Engineer: The target is the ribonuclease VapC from Pseudomonadota: MKYLLDTCLLSELVKTSPEPAVLGWMAARKESELFVSAMTIAELHRGVARLPASRRRSSLSVWLEQLEAGFEERVLPFTCDTAHVWANMCAQAESEGKPMAAFDSIIAATALAHGLCLVTRNVRDFAQAPVEVLNPWPGQLP

The starting minibinder is: LLEELEAEFDRLAERAQRLARAINPRPTNFPNIIIDIFLHNARRDLAGLAFPKDDPADQDNSEEGKIRKLRFRIRTLELLIAAFQAQ

Predicted structure:
Amino acid sequence: MKYLLDTCLLSELVKTSPEPAVLGWMAARKESELFVSAMTIAELHRGVARLPASRRRSSLSVWLEQLEAGFEERVLPFTCDTAHVWANMCAQAESEGKPMAAFDSIIAATALAHGLCLVTRNVRDFAQAPVEVLNPWPGQLP
Amino acid sequence: LLEELEAEFDRLAERAQRLARAINPRPTNFPNIIIDIFLHNARRDLAGLAFPKDDPADQDNSEEGKIRKLRFRIRTLELLIAAFQAQ
Repeated sequence: MKYLLDTCLLSELVKTSPEPAVLGWMAARKESELFVSAMTIAELHRGVARLPASRRRSSLSVWLEQLEAGFEERVLPFTCDTAHVWANMCAQAESEGKPMAAFDSIIAATALAHGLCLVTRNVRDFAQAPVEVLNPWPGQLP
Repeated sequence: LLEELEAEFDRLAERAQRLARAINPRPTNFPNIIIDIFLHNARRDLAGLAFPKDDPADQDNSEEGKIRKLRFRIRTLELLIAAFQAQ
């Protein structure tokens, strides 16, 4: 199984007290199974860029660069092929009266276009997307 | 008890790092990134140098708070070691 990691997974990794179940899930995957959207990388960089100058910001910048380097070609761009998948997926959701939020639709289309399982805490945000979704966080509400 | 937990943390940290390096020695491989970030943040937090956090338990730097943090980190390291060994 190959996985597309959402922003919340990478944000969890850099927390002072990250959820052990999430770290354990990530650590048990083979590196070749893990992918990230370039849009997720953009969100993380924006988050760091918005922080005031500090040792925290500097530390986060270093970790983000290392994370990005670790993915290499597994940072997936939003290409024209992905855009066609996105357009069809969004049009279908709209025809069913259940439009997706813009950022979520880009992530879901990336997962769909590459046949990836989307890994996120926010399962409900992707309920309308035709992708397999996995939540590695414990204590999921029924 | 605190000194015993600190020693156990250090032993498990070294073991986790060795296992991550054994999977792939490249410093940017994902197991190494995971363990290096975790240990960096954990050591700063245990030293009272961590940034503000949402969890009130993480803000407690008394001896009792440090013991709770160490037990949490030790359980996390045990989980990571098991995950690395399964690869």

Analyst: All structures and binding effects discussed here are computed predictions, not measurements.

Engineer: With the starting design as the template, what does Thr28Phe do?

Analyst: Thr28, in a binder loop, rests against target Ala69. The change is predicted to weaken binding. No reliable pose emerges for the mutant, so poor tolerance of a bulky ring is only a guess.

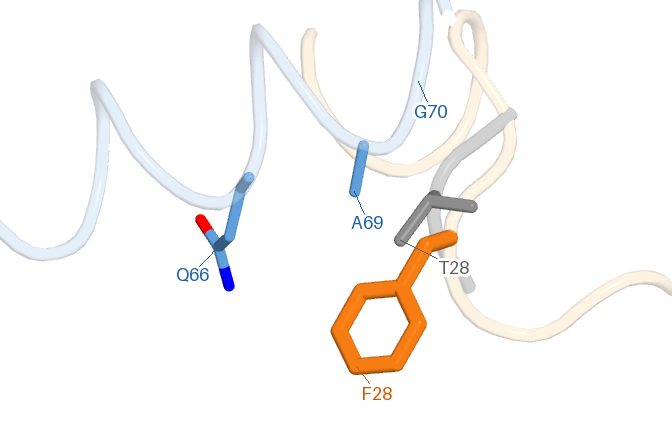
Thr28Phe is shown near target Gln66, Ala69 and Gly70, with the old side chain gray, the new one orange and target residues blue. Dashes in these pictures mark polar contacts in a single prediction; the discussion ignores those that don't recur across predictions.

Engineer: What about Asn29Ser, next along that loop?

Analyst: Asn29 only grazes target Glu31. The mutant is predicted to strengthen binding greatly and becomes the template. Serine also just grazes Glu31, but binder Phe30 gains packing against target Leu13 and a backbone hydrogen bond to Glu31, while binder Ile33 reaches target Trp63. The smaller residue may help the adjoining helix settle.

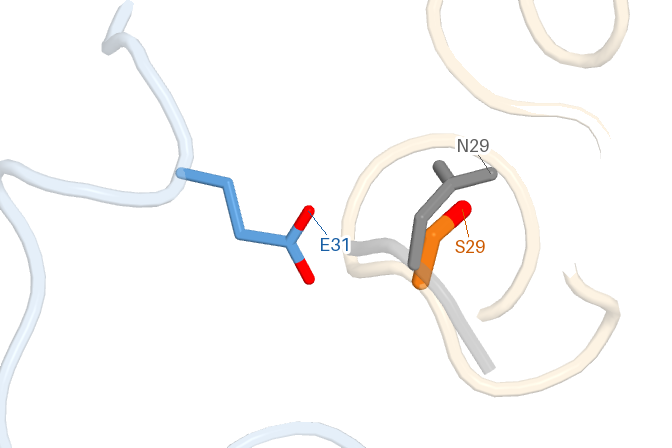
Asn29Ser is shown beside target Glu31.

Engineer: And Pro31Lys, in the binder's second helix?

Analyst: Pro31 has little contact with target Glu31. The change is expected to hurt. Lysine hydrogen-bonds to the backbone of target Ala27 and Arg29, while binder Gln87 loses its bonds to those residues and Ile33 leaves target Trp63. Lysine seems to displace an existing partner.

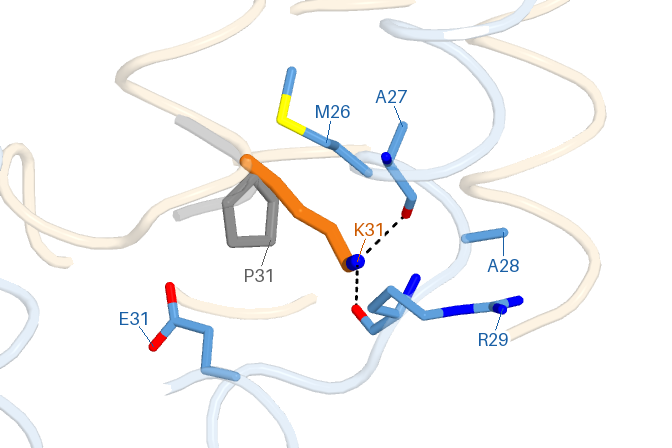
Pro31Lys is shown with target Ala27, Arg29 and Glu31.

Engineer: How does Leu79Trp fare in the third helix?

Analyst: Leu79 lies against target Pro20. This mutant underperforms badly in silico. Tryptophan keeps that contact and adds target Ala21, but its bulk may keep the helix from seating well.

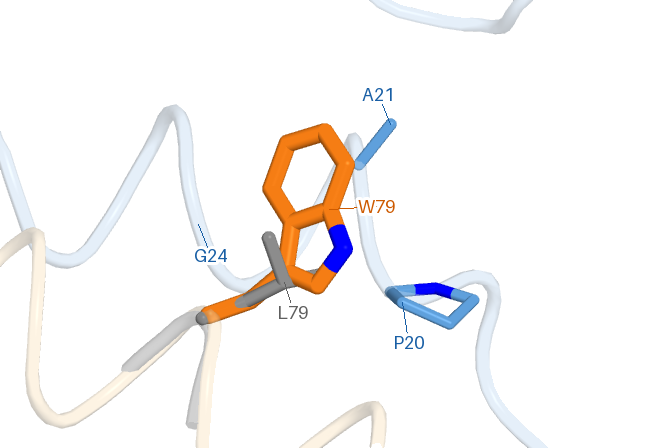
Leu79Trp is shown with target Pro20, Ala21 and Gly24.

Engineer: And Arg75Lys, on the same helix?

Analyst: Arg75 has no lasting contact with the target. Predicted binding is essentially unchanged, so the template stays. Lysine keeps the charge and likewise finds no partner.

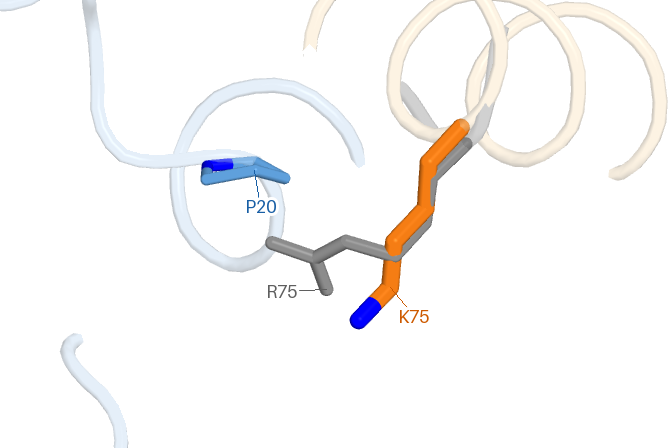
Arg75Lys is shown with target Pro20.

Engineer: What happens with Ser29Asn+Phe30Leu?

Analyst: Ser29 skims target Glu31. Phe30, in the second helix, nestles among target Leu13, Met26, Glu31, Leu34, Leu67 and Phe71. The pair is predicted to weaken binding sharply. Asparagine still skims Glu31, and leucine keeps the backbone bond to it but packs only against target Glu31, Gly70 and Phe71. Lost packing could matter, although undoing the favorable serine may be explanation enough.

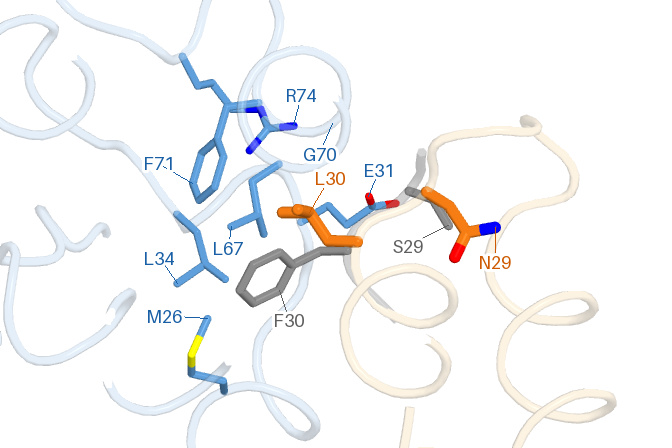
Ser29Asn+Phe30Leu is shown with target Met26, Glu31, Leu34 and Phe71.

Engineer: What about Thr28Trp+Asn41Tyr?

Analyst: In the template, Thr28 touches target Gln66 and Ala69, and Asn41, in the second helix, hydrogen-bonds to the backbone of target Val14. These changes are expected to hurt considerably. Tryptophan retains only Gln66, while tyrosine trades the backbone bond for packing on Val14 and a bond to target Ser59. Binder Phe30, Ile33 and Ile37 all lose hydrophobic contacts, suggesting crowding, though neither change is isolated.

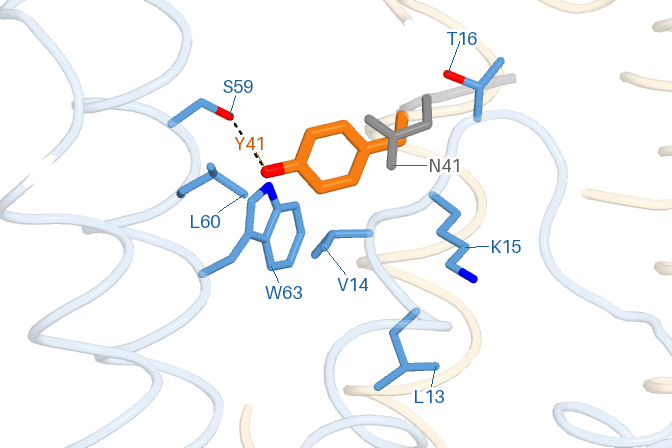
Asn41Tyr is shown with target Val14, Ser59 and Trp63.

Engineer: And Asp45Ala+Leu79Val?

Analyst: Asp45, in the second helix, touches target Thr16, and Leu79 meets target Pro20. The mutant outperforms the template in silico and replaces it. Valine keeps Pro20, and alanine hardly reaches Thr16. Binder Asp54 now packs and hydrogen-bonds with Thr16, and Ile34 gains target Leu13. Removing one aspartate may make room for another, but the credit belongs to the pair.

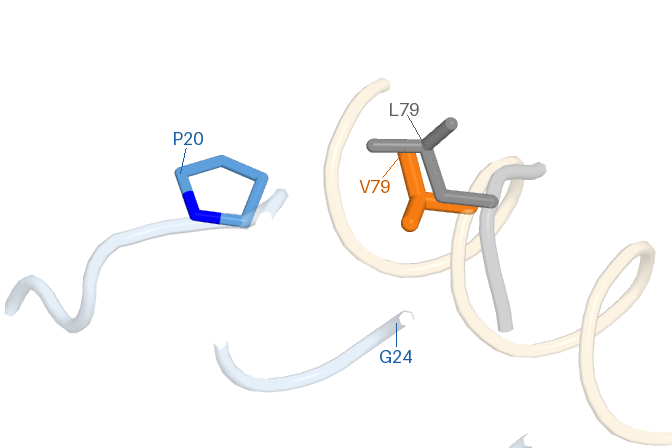
Leu79Val is shown with target Pro20 and Gly24.

Engineer: What does Arg73Tyr do in the third helix?

Analyst: Arg73 hydrogen-bonds to target Ser17 and the backbone of Thr16. The change is expected to make little difference and is not kept. Tyrosine preserves only the Thr16 bond, while binder Phe72 picks up target Pro18, perhaps compensating.

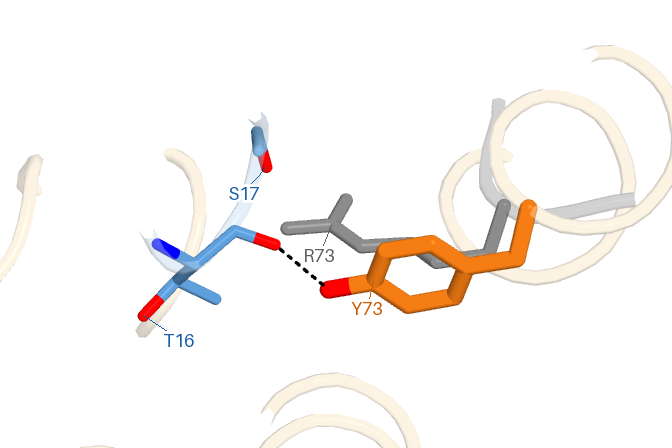
Arg73Tyr is shown with target Thr16 and Ser17.

Engineer: How about Thr28Asn+Asn41Pro?

Analyst: Thr28 sits against target Gln66 and Ala69, and Asn41 bonds to the target's Val14 backbone. The mutant is predicted to weaken binding greatly. Asn28 touches target Gln66 and Gly70, proline makes no stable contact, and the binder shifts. Its Arg44 gains bonds to the target backbone, but its Phe38, Phe51 and Arg73 lose contacts. Proline cannot donate a hydrogen bond and may distort the helix, making it the likelier cause.

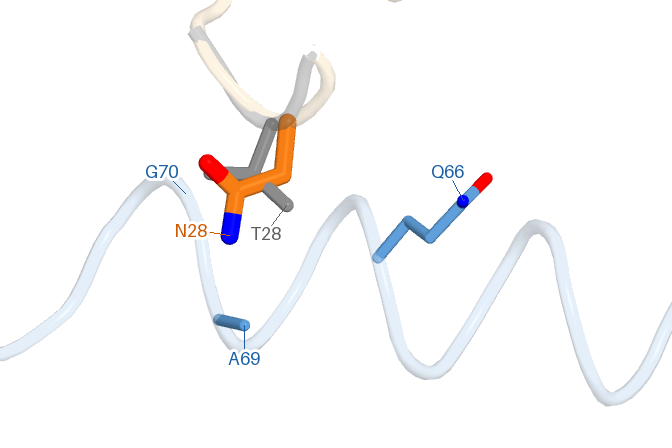
Thr28Asn is shown with target Gln66, Ala69 and Gly70.

Engineer: And Phe51Glu+Asp58Phe, both at binder loop positions?

Analyst: Phe51 leans on target Arg56, while Asp58 touches target Thr16 and hydrogen-bonds to Ser17. The mutant roughly matches the template in silico and is set aside. Glutamate finds no steady partner, and the new phenylalanine packs against Ser17. The original contacts appear dispensable, unless the effects cancel.

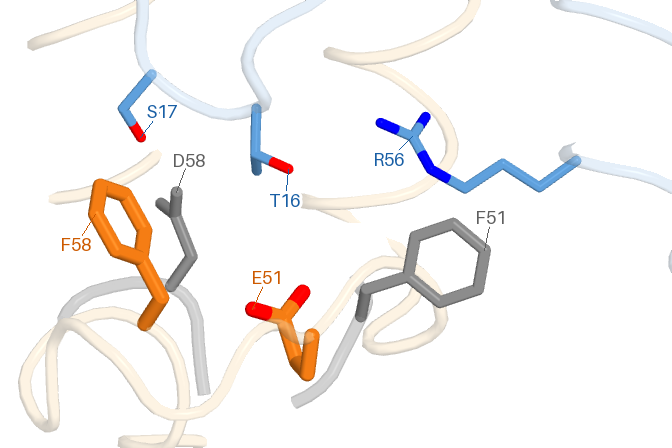
Phe51Glu+Asp58Phe is shown with target Thr16, Ser17 and Arg56.

Engineer: What does Phe51Glu do alone?

Analyst: It removes the ring resting on target Arg56. Predicted binding holds level, and the template stays. Glutamate merely brushes Arg56, forming no salt bridge despite the opposite charges. New target contacts from binder His40 and Asn41 may offset the loss.

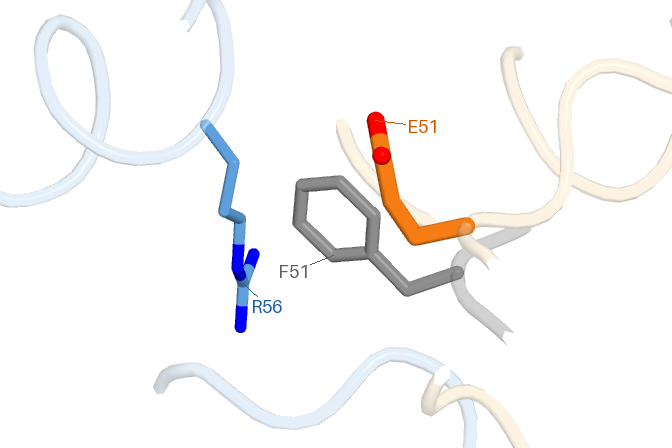
Phe51Glu is shown beside target Arg56.

Engineer: And Gln87Tyr, at the binder's C-terminus?

Analyst: Gln87 hydrogen-bonds to the backbone of target Ala27 and Arg29 and touches Ala28. The change is expected to hurt severely. The mutant's pose is too uncertain to assign contacts, but tyrosine plausibly cannot reproduce the bonds of glutamine's flexible amide.

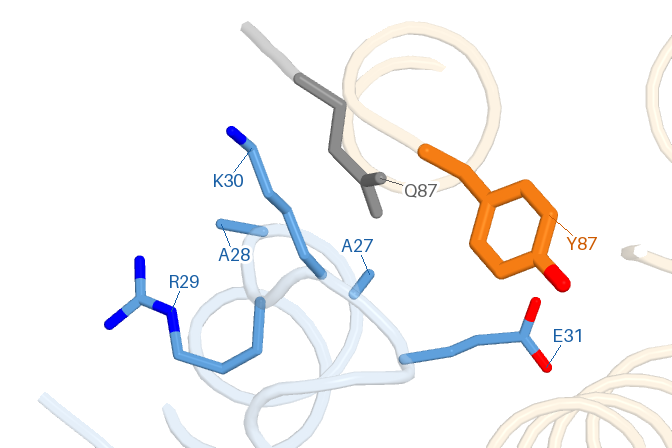
Gln87Tyr is laid onto the template's pose near target Ala27, Ala28 and Arg29.

Engineer: What about Thr28Asn+Asp58Phe?

Analyst: Thr28 contacts target Gln66 and Ala69, and Asp58 contacts target Thr16 and Ser17. The pair is neutral in silico and is not adopted. Asparagine keeps Gln66, phenylalanine keeps Thr16, and binder Arg26 gains a salt bridge to target Glu31. This tolerance further implicates proline in Thr28Asn+Asn41Pro.

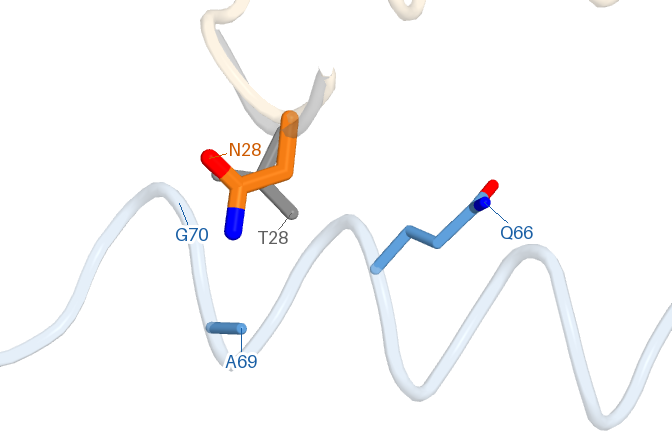
Thr28Asn is shown near target Gln66, Ala69 and Gly70.

Engineer: How does His40Phe fare in the second helix?

Analyst: His40 only skims target Ser59. No appreciable shift in binding is predicted, so histidine stays. Phenylalanine packs against Ser59, but a small polar partner probably offers the ring little.

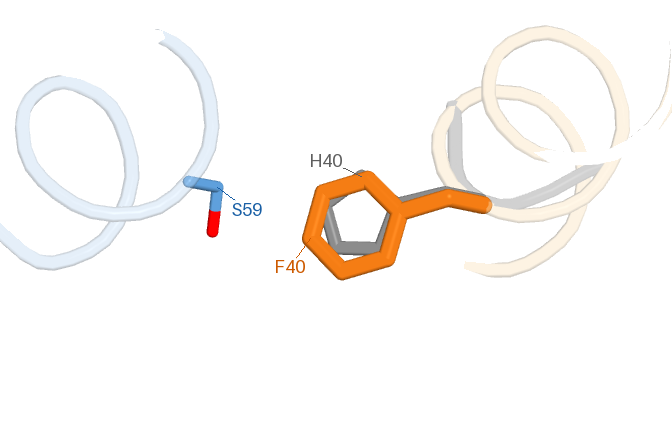
His40Phe is shown beside target Ser59.

Engineer: And Phe30Leu by itself?

Analyst: Phe30 occupies the largely hydrophobic patch around target Leu13, Met26, Leu34, Leu67 and Phe71. The mutant performs about as well in silico, and the template stands. Leucine retains only its packing and backbone bond with target Glu31, while binder His40 and Asn41 gain target Trp63. The contacts do not readily explain such tolerance, but the result points to Ser29Asn as the main liability in Ser29Asn+Phe30Leu.

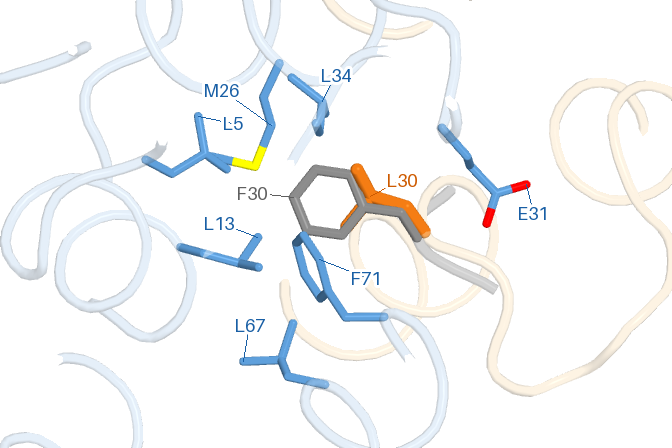
Phe30Leu is shown with target Leu13, Met26, Glu31, Leu34, Leu67 and Phe71.

Engineer: What does Phe38Thr do, further along that helix?

Analyst: Phe38 presses against target Pro18 and Leu23. The change is predicted to weaken binding. Threonine scarcely reaches Leu23, and binder Thr76 loses target Pro20. A short polar side chain probably leaves this nonpolar surface poorly covered.

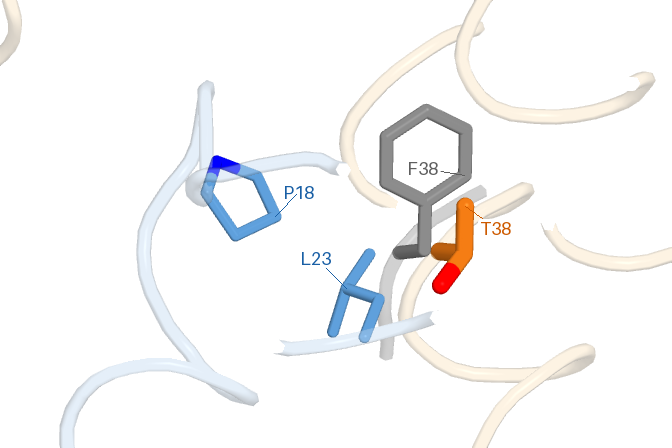
Phe38Thr is shown with target Pro18 and Leu23.

Engineer: Which design comes out best overall?

Analyst: The template carrying Asn29Ser+Asp45Ala+Leu79Val has a confidently modelled interface and is predicted to bind far better than the start. Its sequence is: LLEELEAEFDRLAERAQRLARAINPRPTSFPNIIIDIFLHNARRALAGLAFPKDDPADQDNSEEGKIRKLRFRIRTLEVLIAAFQAQ

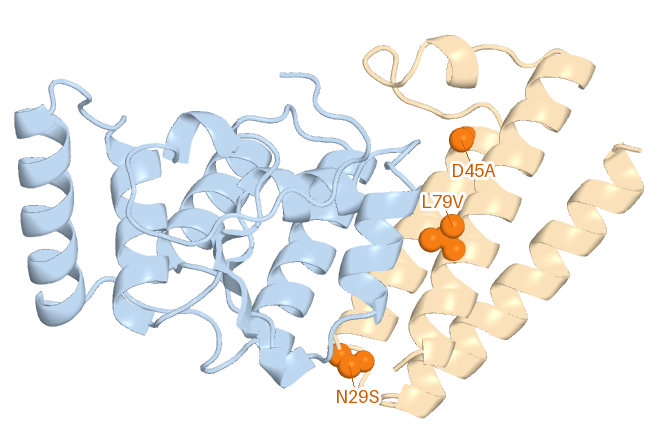
The whole final complex is shown with the target pale blue, the binder pale orange and side chains that differ from the start as orange spheres.

Engineer: What does this target want from a binder?

Analyst: The predictions favor a hydrophobic center edged by hydrogen bonds. Binder Phe30, Ile33, Ile34, Ile37 and Phe38 cover a surface including target Leu13, Pro18, Leu23, Met26 and Trp63. Binder position 38 seems to need a large nonpolar side chain, whereas 30 accepts leucine. At the edges, the amides of binder Asn41 and Gln87 bond to the target backbone and look worth keeping, though the evidence for Asn41 comes only from paired changes.

Small residues are favored elsewhere on the binder: serine at 29 above all, and alanine at 45 together with valine at 79. Positions 40, 51, 58, 73 and 75 tolerate the replacements tried, without predicted gain. The predictions argue against bulky aromatics at 28, 79 and 87, lysine at 31, and probably tyrosine or proline at 41. A new contact is best judged alongside the ones it displaces.